User: The target is bacterial glutaredoxin arsenate reductase.

Target sequence: MTDTPLHVLVLCTGNSARSVLAECLINDLGGGRWRAFSAGSHPTGRVNPLTLEILAEKGHATTGLRSKSWDEFATPEAPRMDLVITVCDNAAGEVCPLWPGAPRKLHLGFPDPAAAEGSPAERLAMFRTVYAMIEDKMRRLITLGLDRAGEV

Starting binder: GEERRREKIEEAAREFVEYVKSAEQAYLGNVVNNAVFFAKYLKQENGGKPLTEEDIEKLKRYIRKAYENKIEEFKEYVKYKAEELLKRLLQ

This is the structural model for those sequences.
Amino acid sequence: MTDTPLHVLVLCTGNSARSVLAECLINDLGGGRWRAFSAGSHPTGRVNPLTLEILAEKGHATTGLRSKSWDEFATPEAPRMDLVITVCDNAAGEVCPLWPGAPRKLHLGFPDPAAAEGSPAERLAMFRTVYAMIEDKMRRLITLGLDRAGEV
Amino acid sequence: GEERRREKIEEAAREFVEYVKSAEQAYLGNVVNNAVFFAKYLKQENGGKPLTEEDIEKLKRYIRKAYENKIEEFKEYVKYKAEELLKRLLQ
């Protein structure tokens, strides 16, 4: 009973950068106690190449990562979520599905890493910076646990 | 027949228009929030001090780039959605 992982769905509009970073971070930091997924309200259909580059640099597995619709998680066949985190942009003007199981909700906003100007190296550095910001919050989440997620 | 094919095409067109409207709101409506997050980042890098004139110029450039990036992501979504709908109409 207590060995079933906590399920977390991380949402961002395009599901191409911030939400994918958070998904991988929770999965790797969670030690089998957390299982994360990500989705978007309006997926671009492609994970940003710099997202994949930073994830590989940091040692995360990137096989199978997709930009995908949040509708995949609102079906009867979908895993039930314990927590839904929005990591970009406000939800005003976005109507989300009713999630099975009525998960807890948390908003943790981060800068859009793709908005950085500059050389390829400077743009990658912004992705690295935002990765570090997300990592900090995901470590706090995992340390605090689901019941204290609102303190992250 | 002809009327059923017309109805299928018209329904797909209405769906596409609604997807585009929804995507516009989702991608472009949040530029201000992205600016707020970047301002917080600049303040953090600055040790919590008030934003300087240089920081404000960085923020202005960030807002312009954030808008441009959201436009590109919106275009990718529209292209993706159009291809999905065309596949459905051609099956």

Expert: Every structure and binding outcome here is computed, not measured.

User: The first round puts histidine in place of the binder's Tyr19 and glutamate in place of Tyr80. Is predicted binding weaker or stronger?

Expert: Weaker, so the starting binder remains the baseline. Tyr19 grazes target His42, and Tyr80 grazes the same loop from Pro43 to Gly45. The variant has no reliable pose, and these light contacts don't explain the loss.

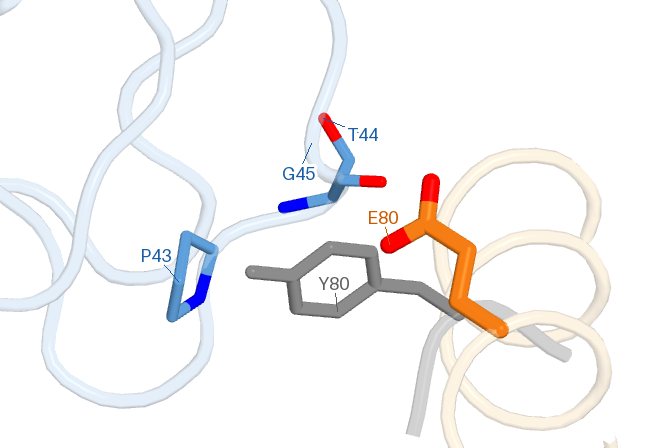
Glutamate (new, orange) in place of Tyr80 (old, gray), overlaid on the baseline pose beside target Pro43, Thr44 and Gly45 (blue). Only one of the repeated predictions is pictured each time, with dashes for its possible hydrogen bonds; the text counts only contacts that most of the models share.

User: With leucine in place of both Gly29 and Tyr62, does the binder retain less predicted affinity?

Expert: Yes, it retains less. Gly29 only brushes target Asn90, but Tyr62 hydrogen-bonds to the target's Asp112 backbone and rests against Ala115. Leucine's side chain cannot make that bond, a possible cause, though the variant's placement is uncertain.

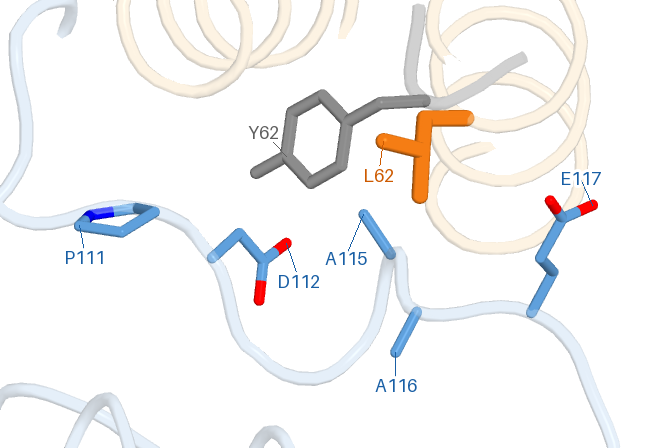
Leucine in place of Tyr62, near target Asp112 and Ala115.

User: Do leucine in place of Asn33 and glutamate in place of Arg61 give better predicted affinity?

Expert: No, poorer affinity. Asn33 lies against target Asn90, and Arg61 just reaches target Glu117. Glutamate might repel that acid, and leucine might suit a polar neighbor poorly, but no dependable pose emerges to check either idea.

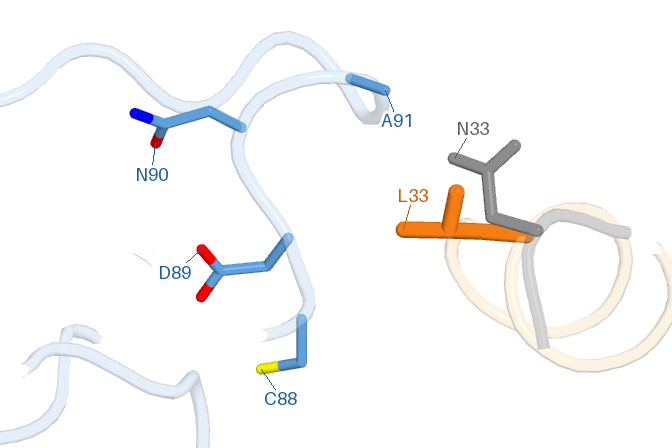
Leucine in place of Asn33, near target Asp89 and Asn90.

User: Weaker or stronger in the predictions: threonine in place of Ser22, with tyrosine in place of Asn30?

Expert: Weaker. Ser22 hydrogen-bonds to target His42, while Asn30 sits loosely among target Thr13, Asp89, Asn90 and Glu94. Both replacements are bulkier and could crowd the interface, although the variant cannot be placed with confidence.

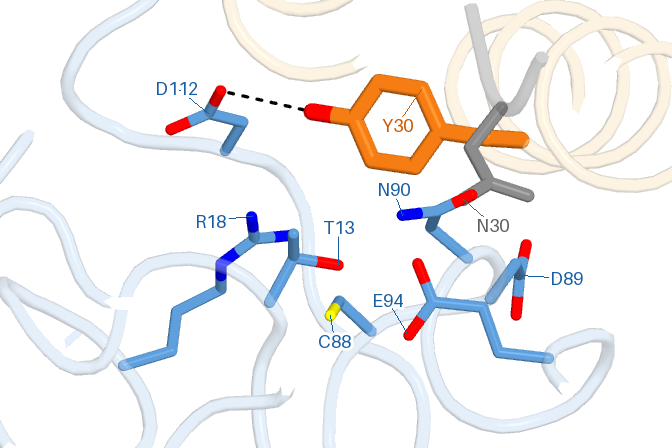
Tyrosine in place of Asn30, near target Thr13, Asp89, Asn90 and Glu94.

User: Does the variant with serine in place of Tyr77 retain less predicted affinity?

Expert: No, it holds far more and becomes the baseline. The tyrosine lies against target His42 and Pro43, whereas serine hydrogen-bonds to the backbone of both. Binder Tyr19 also settles against target His42, and binder Phe37 against target Asp89. A hydroxyl close to the helix seems well placed for this loop's backbone.

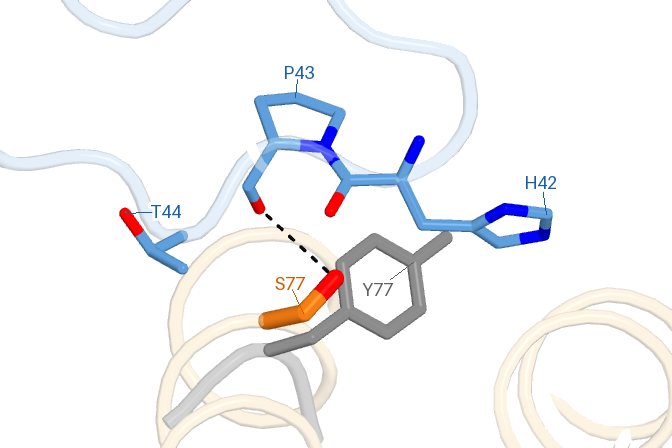
Serine in place of Tyr77, near target His42, Pro43 and Thr44.

User: Do glutamine in place of Lys70 and aspartate in place of Glu76 improve predicted affinity?

Expert: Yes, and both carry forward. Lys70 forms a salt bridge with target Asp112 but sits near the positive Arg18. Neutral glutamine hydrogen-bonds to Asp112, plausibly keeping the partner without the repulsion. Aspartate keeps Glu76's contact with target Thr44 but here loses the salt bridge to Arg46. Neither edit can be credited alone.

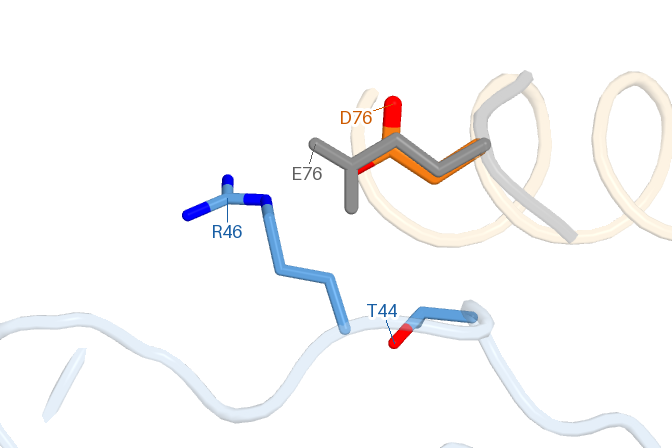
Aspartate in place of Glu76, near target Thr44 and Arg46.

User: Is modelled binding weaker or stronger with phenylalanine in place of Tyr19?

Expert: Neither, so Tyr19 stays. Both rings lean on target His42, suggesting that the hydroxyl adds little.

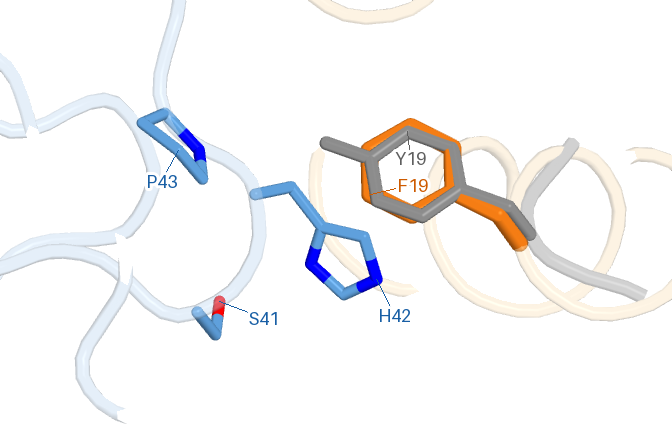
Phenylalanine in place of Tyr19, near target Ser41, His42 and Pro43.

User: With phenylalanine in place of Gln70 and serine in place of Tyr80, is less affinity expected?

Expert: Yes, far less. Phenylalanine gives up the hydrogen bond to target Asp112 and finds no lasting contact. Serine hardly reaches the target's Pro43 to Gly45 stretch, which Tyr80 covers. Either loss could account for the drop.

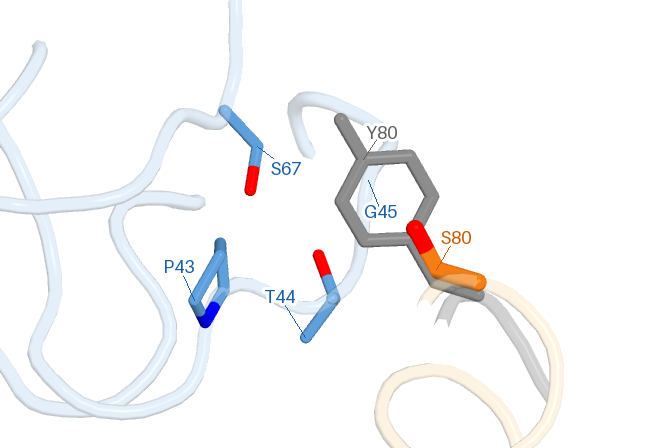
Serine in place of Tyr80, near target Pro43, Thr44 and Gly45.

User: Do leucine in place of Lys65 and phenylalanine in place of Ser77 give better computed affinity?

Expert: No, about equal affinity, so neither is kept. Leucine retains lysine's contacts with target Ala115 and Glu117 and adds Ala116. Phenylalanine trades serine's backbone bonds for packing against target His42 and Pro43. Binder Tyr62 gains target Met126, while binder Tyr19 loses His42. The edits may offset each other, but a large ring at 77 appears tolerable in this combination.

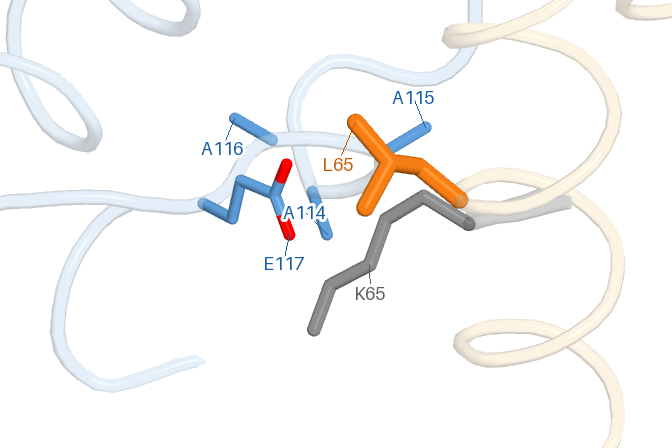
Leucine in place of Lys65, near target Ala115, Ala116 and Glu117.

User: Weaker or stronger, as predicted: histidine in place of Gln25, with tryptophan in place of Phe37?

Expert: Neither, and the baseline stands. Gln25 skims target Asn90, and histidine finds no steady partner. Phe37 covers target Gly109, Phe110 and Pro111, while tryptophan keeps only Pro111. Binder Asn34 switches its hydrogen bond from target Arg18 to Asp112, and binder Phe38 and Tyr41 leave target Met126 and Thr129. The contacts don't explain why this costs so little.

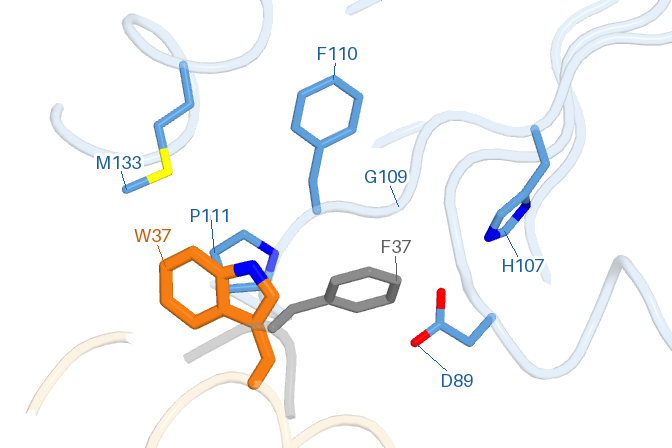
Tryptophan in place of Phe37, near target Gly109, Phe110 and Pro111.

User: Does the variant with aspartate in place of Asn69 retain less predicted affinity?

Expert: Yes, it retains less. Asn69 hydrogen-bonds to target Asp112 and touches Ala114, whereas aspartate bonds to the Ala115 backbone. A carboxylate lacks the amide's hydrogen-bond donor and probably repels Asp112. Binder Asn34, Phe38 and Tyr41 change contacts just as in the previous round, which suggests the cost arises at 69 itself.

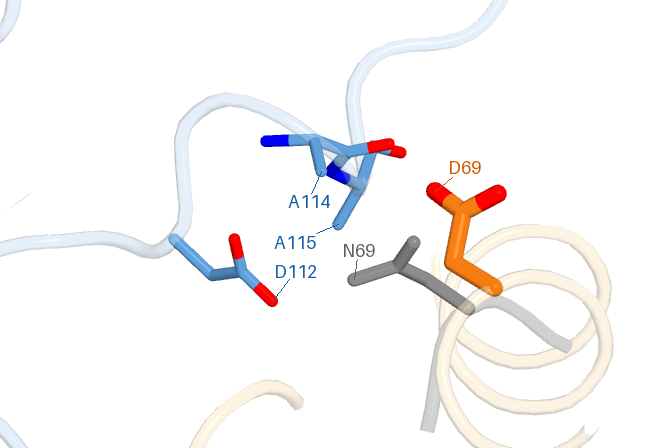
Aspartate in place of Asn69, near target Asp112, Ala114 and Ala115.

User: Do leucine in place of Gly29 and tyrosine in place of Phe37 give better predicted affinity?

Expert: Yes, better affinity, making this the baseline. Where glycine only brushes target Asn90, leucine makes a nonpolar contact with Ala92. Tyrosine keeps the ring against target Gly109 to Pro111 and adds a hydrogen bond to His107. Either could help. Leu29's success here also points to losing Tyr62 as the likelier problem in the second round.

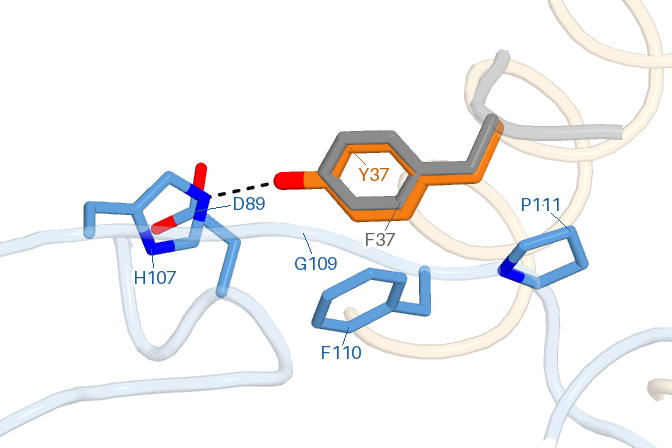
Tyrosine in place of Phe37, near target His107, Gly109, Phe110 and Pro111.

User: Is computed binding weaker or stronger with glutamine in place of Ser77?

Expert: Far weaker. Glutamine keeps the bond to the target's His42 backbone and touches His42 and Thr44, but loses the bond to Pro43. Binder Tyr27 also loses its hold on target Thr13 and His42, hydrogen bond included. The longer polar side chain may bond in a way that displaces Tyr27. Size alone is an unlikely explanation, given the result with phenylalanine.

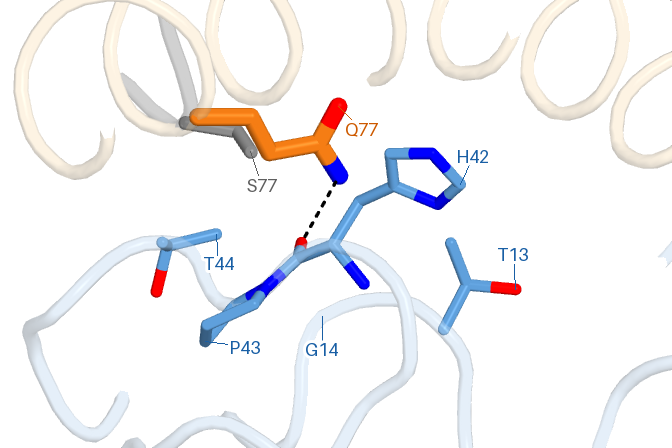
Glutamine in place of Ser77, near target Thr13, His42, Pro43 and Thr44.

User: With histidine in place of Tyr41 and valine in place of Tyr62, does less predicted affinity remain?

Expert: Yes, less. Histidine loses Tyr41's contact with target Thr129. Valine gives up Tyr62's bond to the target's Asp112 backbone and its packing against Ala115, merely grazing Glu117. Binder Asn34 also loses target Arg18 and Asp112, and binder Tyr37 its bond to His107. Both rounds that remove Tyr62 fare worse, hinting that its reach and hydroxyl matter, though neither isolates it.

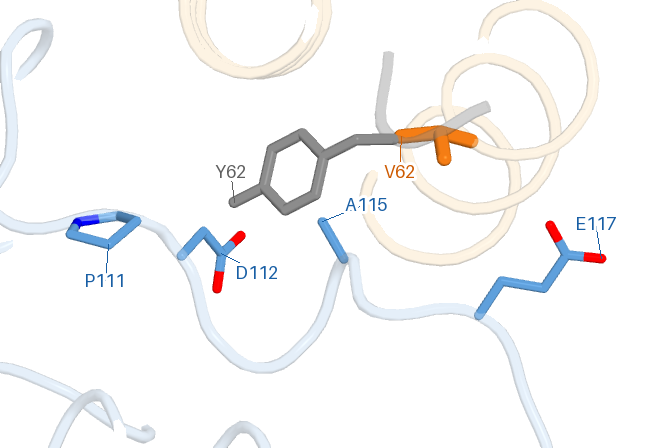
Valine in place of Tyr62, near target Asp112, Ala115 and Glu117.

User: Do leucine in place of Ala23 and glutamate in place of Ser77 give better modelled affinity?

Expert: No, far poorer affinity. Ala23 nestles against target His42 and bonds to it through its own backbone, while Ser77 holds the backbone of that same loop. Two larger side chains may overfill the spot, but there is no trustworthy pose to confirm it.

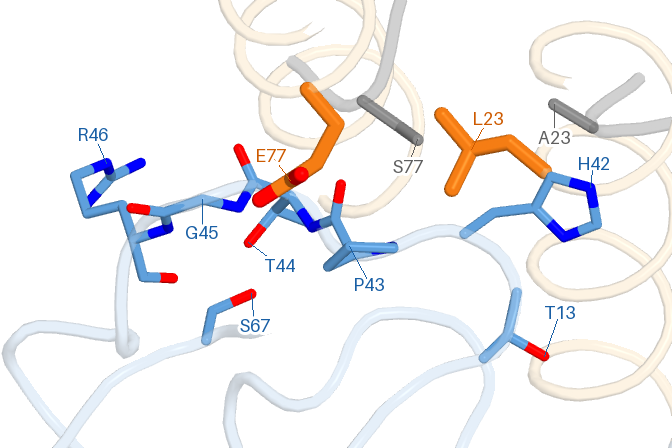
Glutamate in place of Ser77 and leucine in place of Ala23, overlaid on the baseline pose near target His42 and Pro43.

User: Weaker or stronger in the predictions: glutamine in place of Tyr37?

Expert: Neither, so Tyr37 stays. Glutamine still lies along target Gly109, Phe110 and Pro111, without the bond to His107. Neither that bond nor an aromatic ring seems essential, which indirectly suggests that Leu29 contributes to the earlier gain.

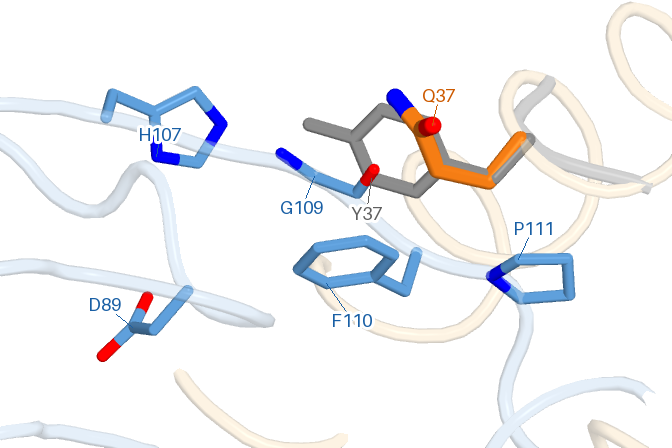
Glutamine in place of Tyr37, near target His107, Gly109, Phe110 and Pro111.

User: With phenylalanine in place of Tyr27 and lysine in place of Tyr80, does the binder retain less predicted affinity?

Expert: Yes, far less. Phenylalanine still touches target Thr13 and His42 and adds Gly14, but lacks the hydroxyl that bonds to the His42 backbone. Lysine keeps target Pro43 and Gly45 but loses Thr44. Either loss may matter, and a new hydrogen bond from binder Glu73 to target Ser16 does not make up the difference.

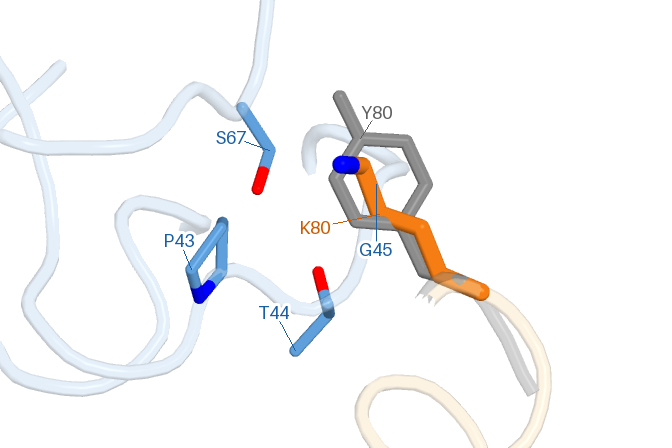
Lysine in place of Tyr80, near target Pro43, Thr44 and Gly45.

User: Do tyrosine in place of Leu29 and tryptophan in place of Tyr80 give better predicted affinity?

Expert: No, about equal affinity, so neither is kept. Position 29 exchanges target Ala92 for Asn90. Tryptophan covers target Pro43 to Gly45 as tyrosine does and also reaches target Ser69, consistent with a broad ring suiting this loop.

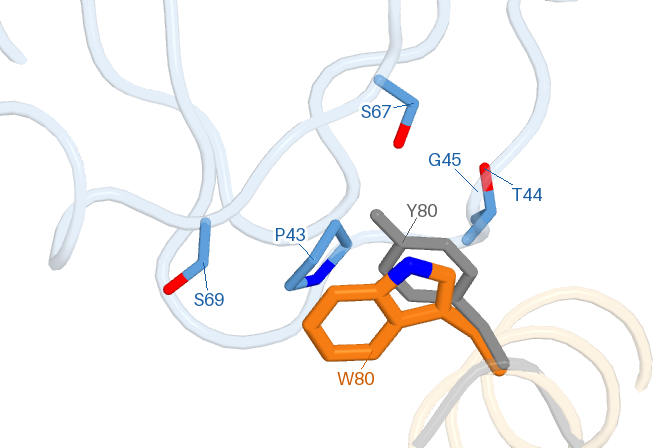
Tryptophan in place of Tyr80, near target Pro43, Thr44, Gly45 and Ser69.

User: Which design is best overall?

Expert: The baseline carrying Leu29, Tyr37, Gln70, Asp76 and Ser77. It is predicted to bind far better than the start, with a confidently modelled interface in which Asp76 does form a salt bridge to target Arg46.

Its sequence: GEERRREKIEEAAREFVEYVKSAEQAYLLNVVNNAVYFAKYLKQENGGKPLTEEDIEKLKRYIRKAYENQIEEFKDSVKYKAEELLKRLLQ

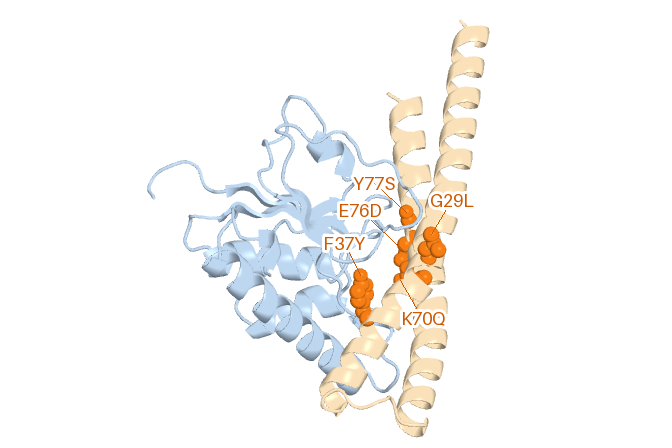
The final complex, with the target pale blue, the binder pale orange and side chains that differ from the start as orange spheres.

User: What does this target want from a binder?

Expert: Along the target's His42 to Gly45 loop, the predictions favor backbone hydrogen bonds flanked by rings. Serine at binder position 77 has the clearest support. Paired edits also point to tyrosine at 27, a small residue at 23 and an aromatic at 80, while either tyrosine or phenylalanine serves at 19.

Around target Asp112 and Arg18, they favor neutral hydrogen-bond donors on the binder: asparagine at 69 and, less certainly, glutamine at 70 and tyrosine at 62. There is more freedom at 29, where leucine or tyrosine reaches the target, and at 37, where tyrosine or glutamine covers target Gly109 to Pro111.

The predictions argue against aspartate at 69 and glutamine at 77. More tentatively, they disfavor enlarging Ala23, putting phenylalanine at 70, or removing the rings at 62 and 80.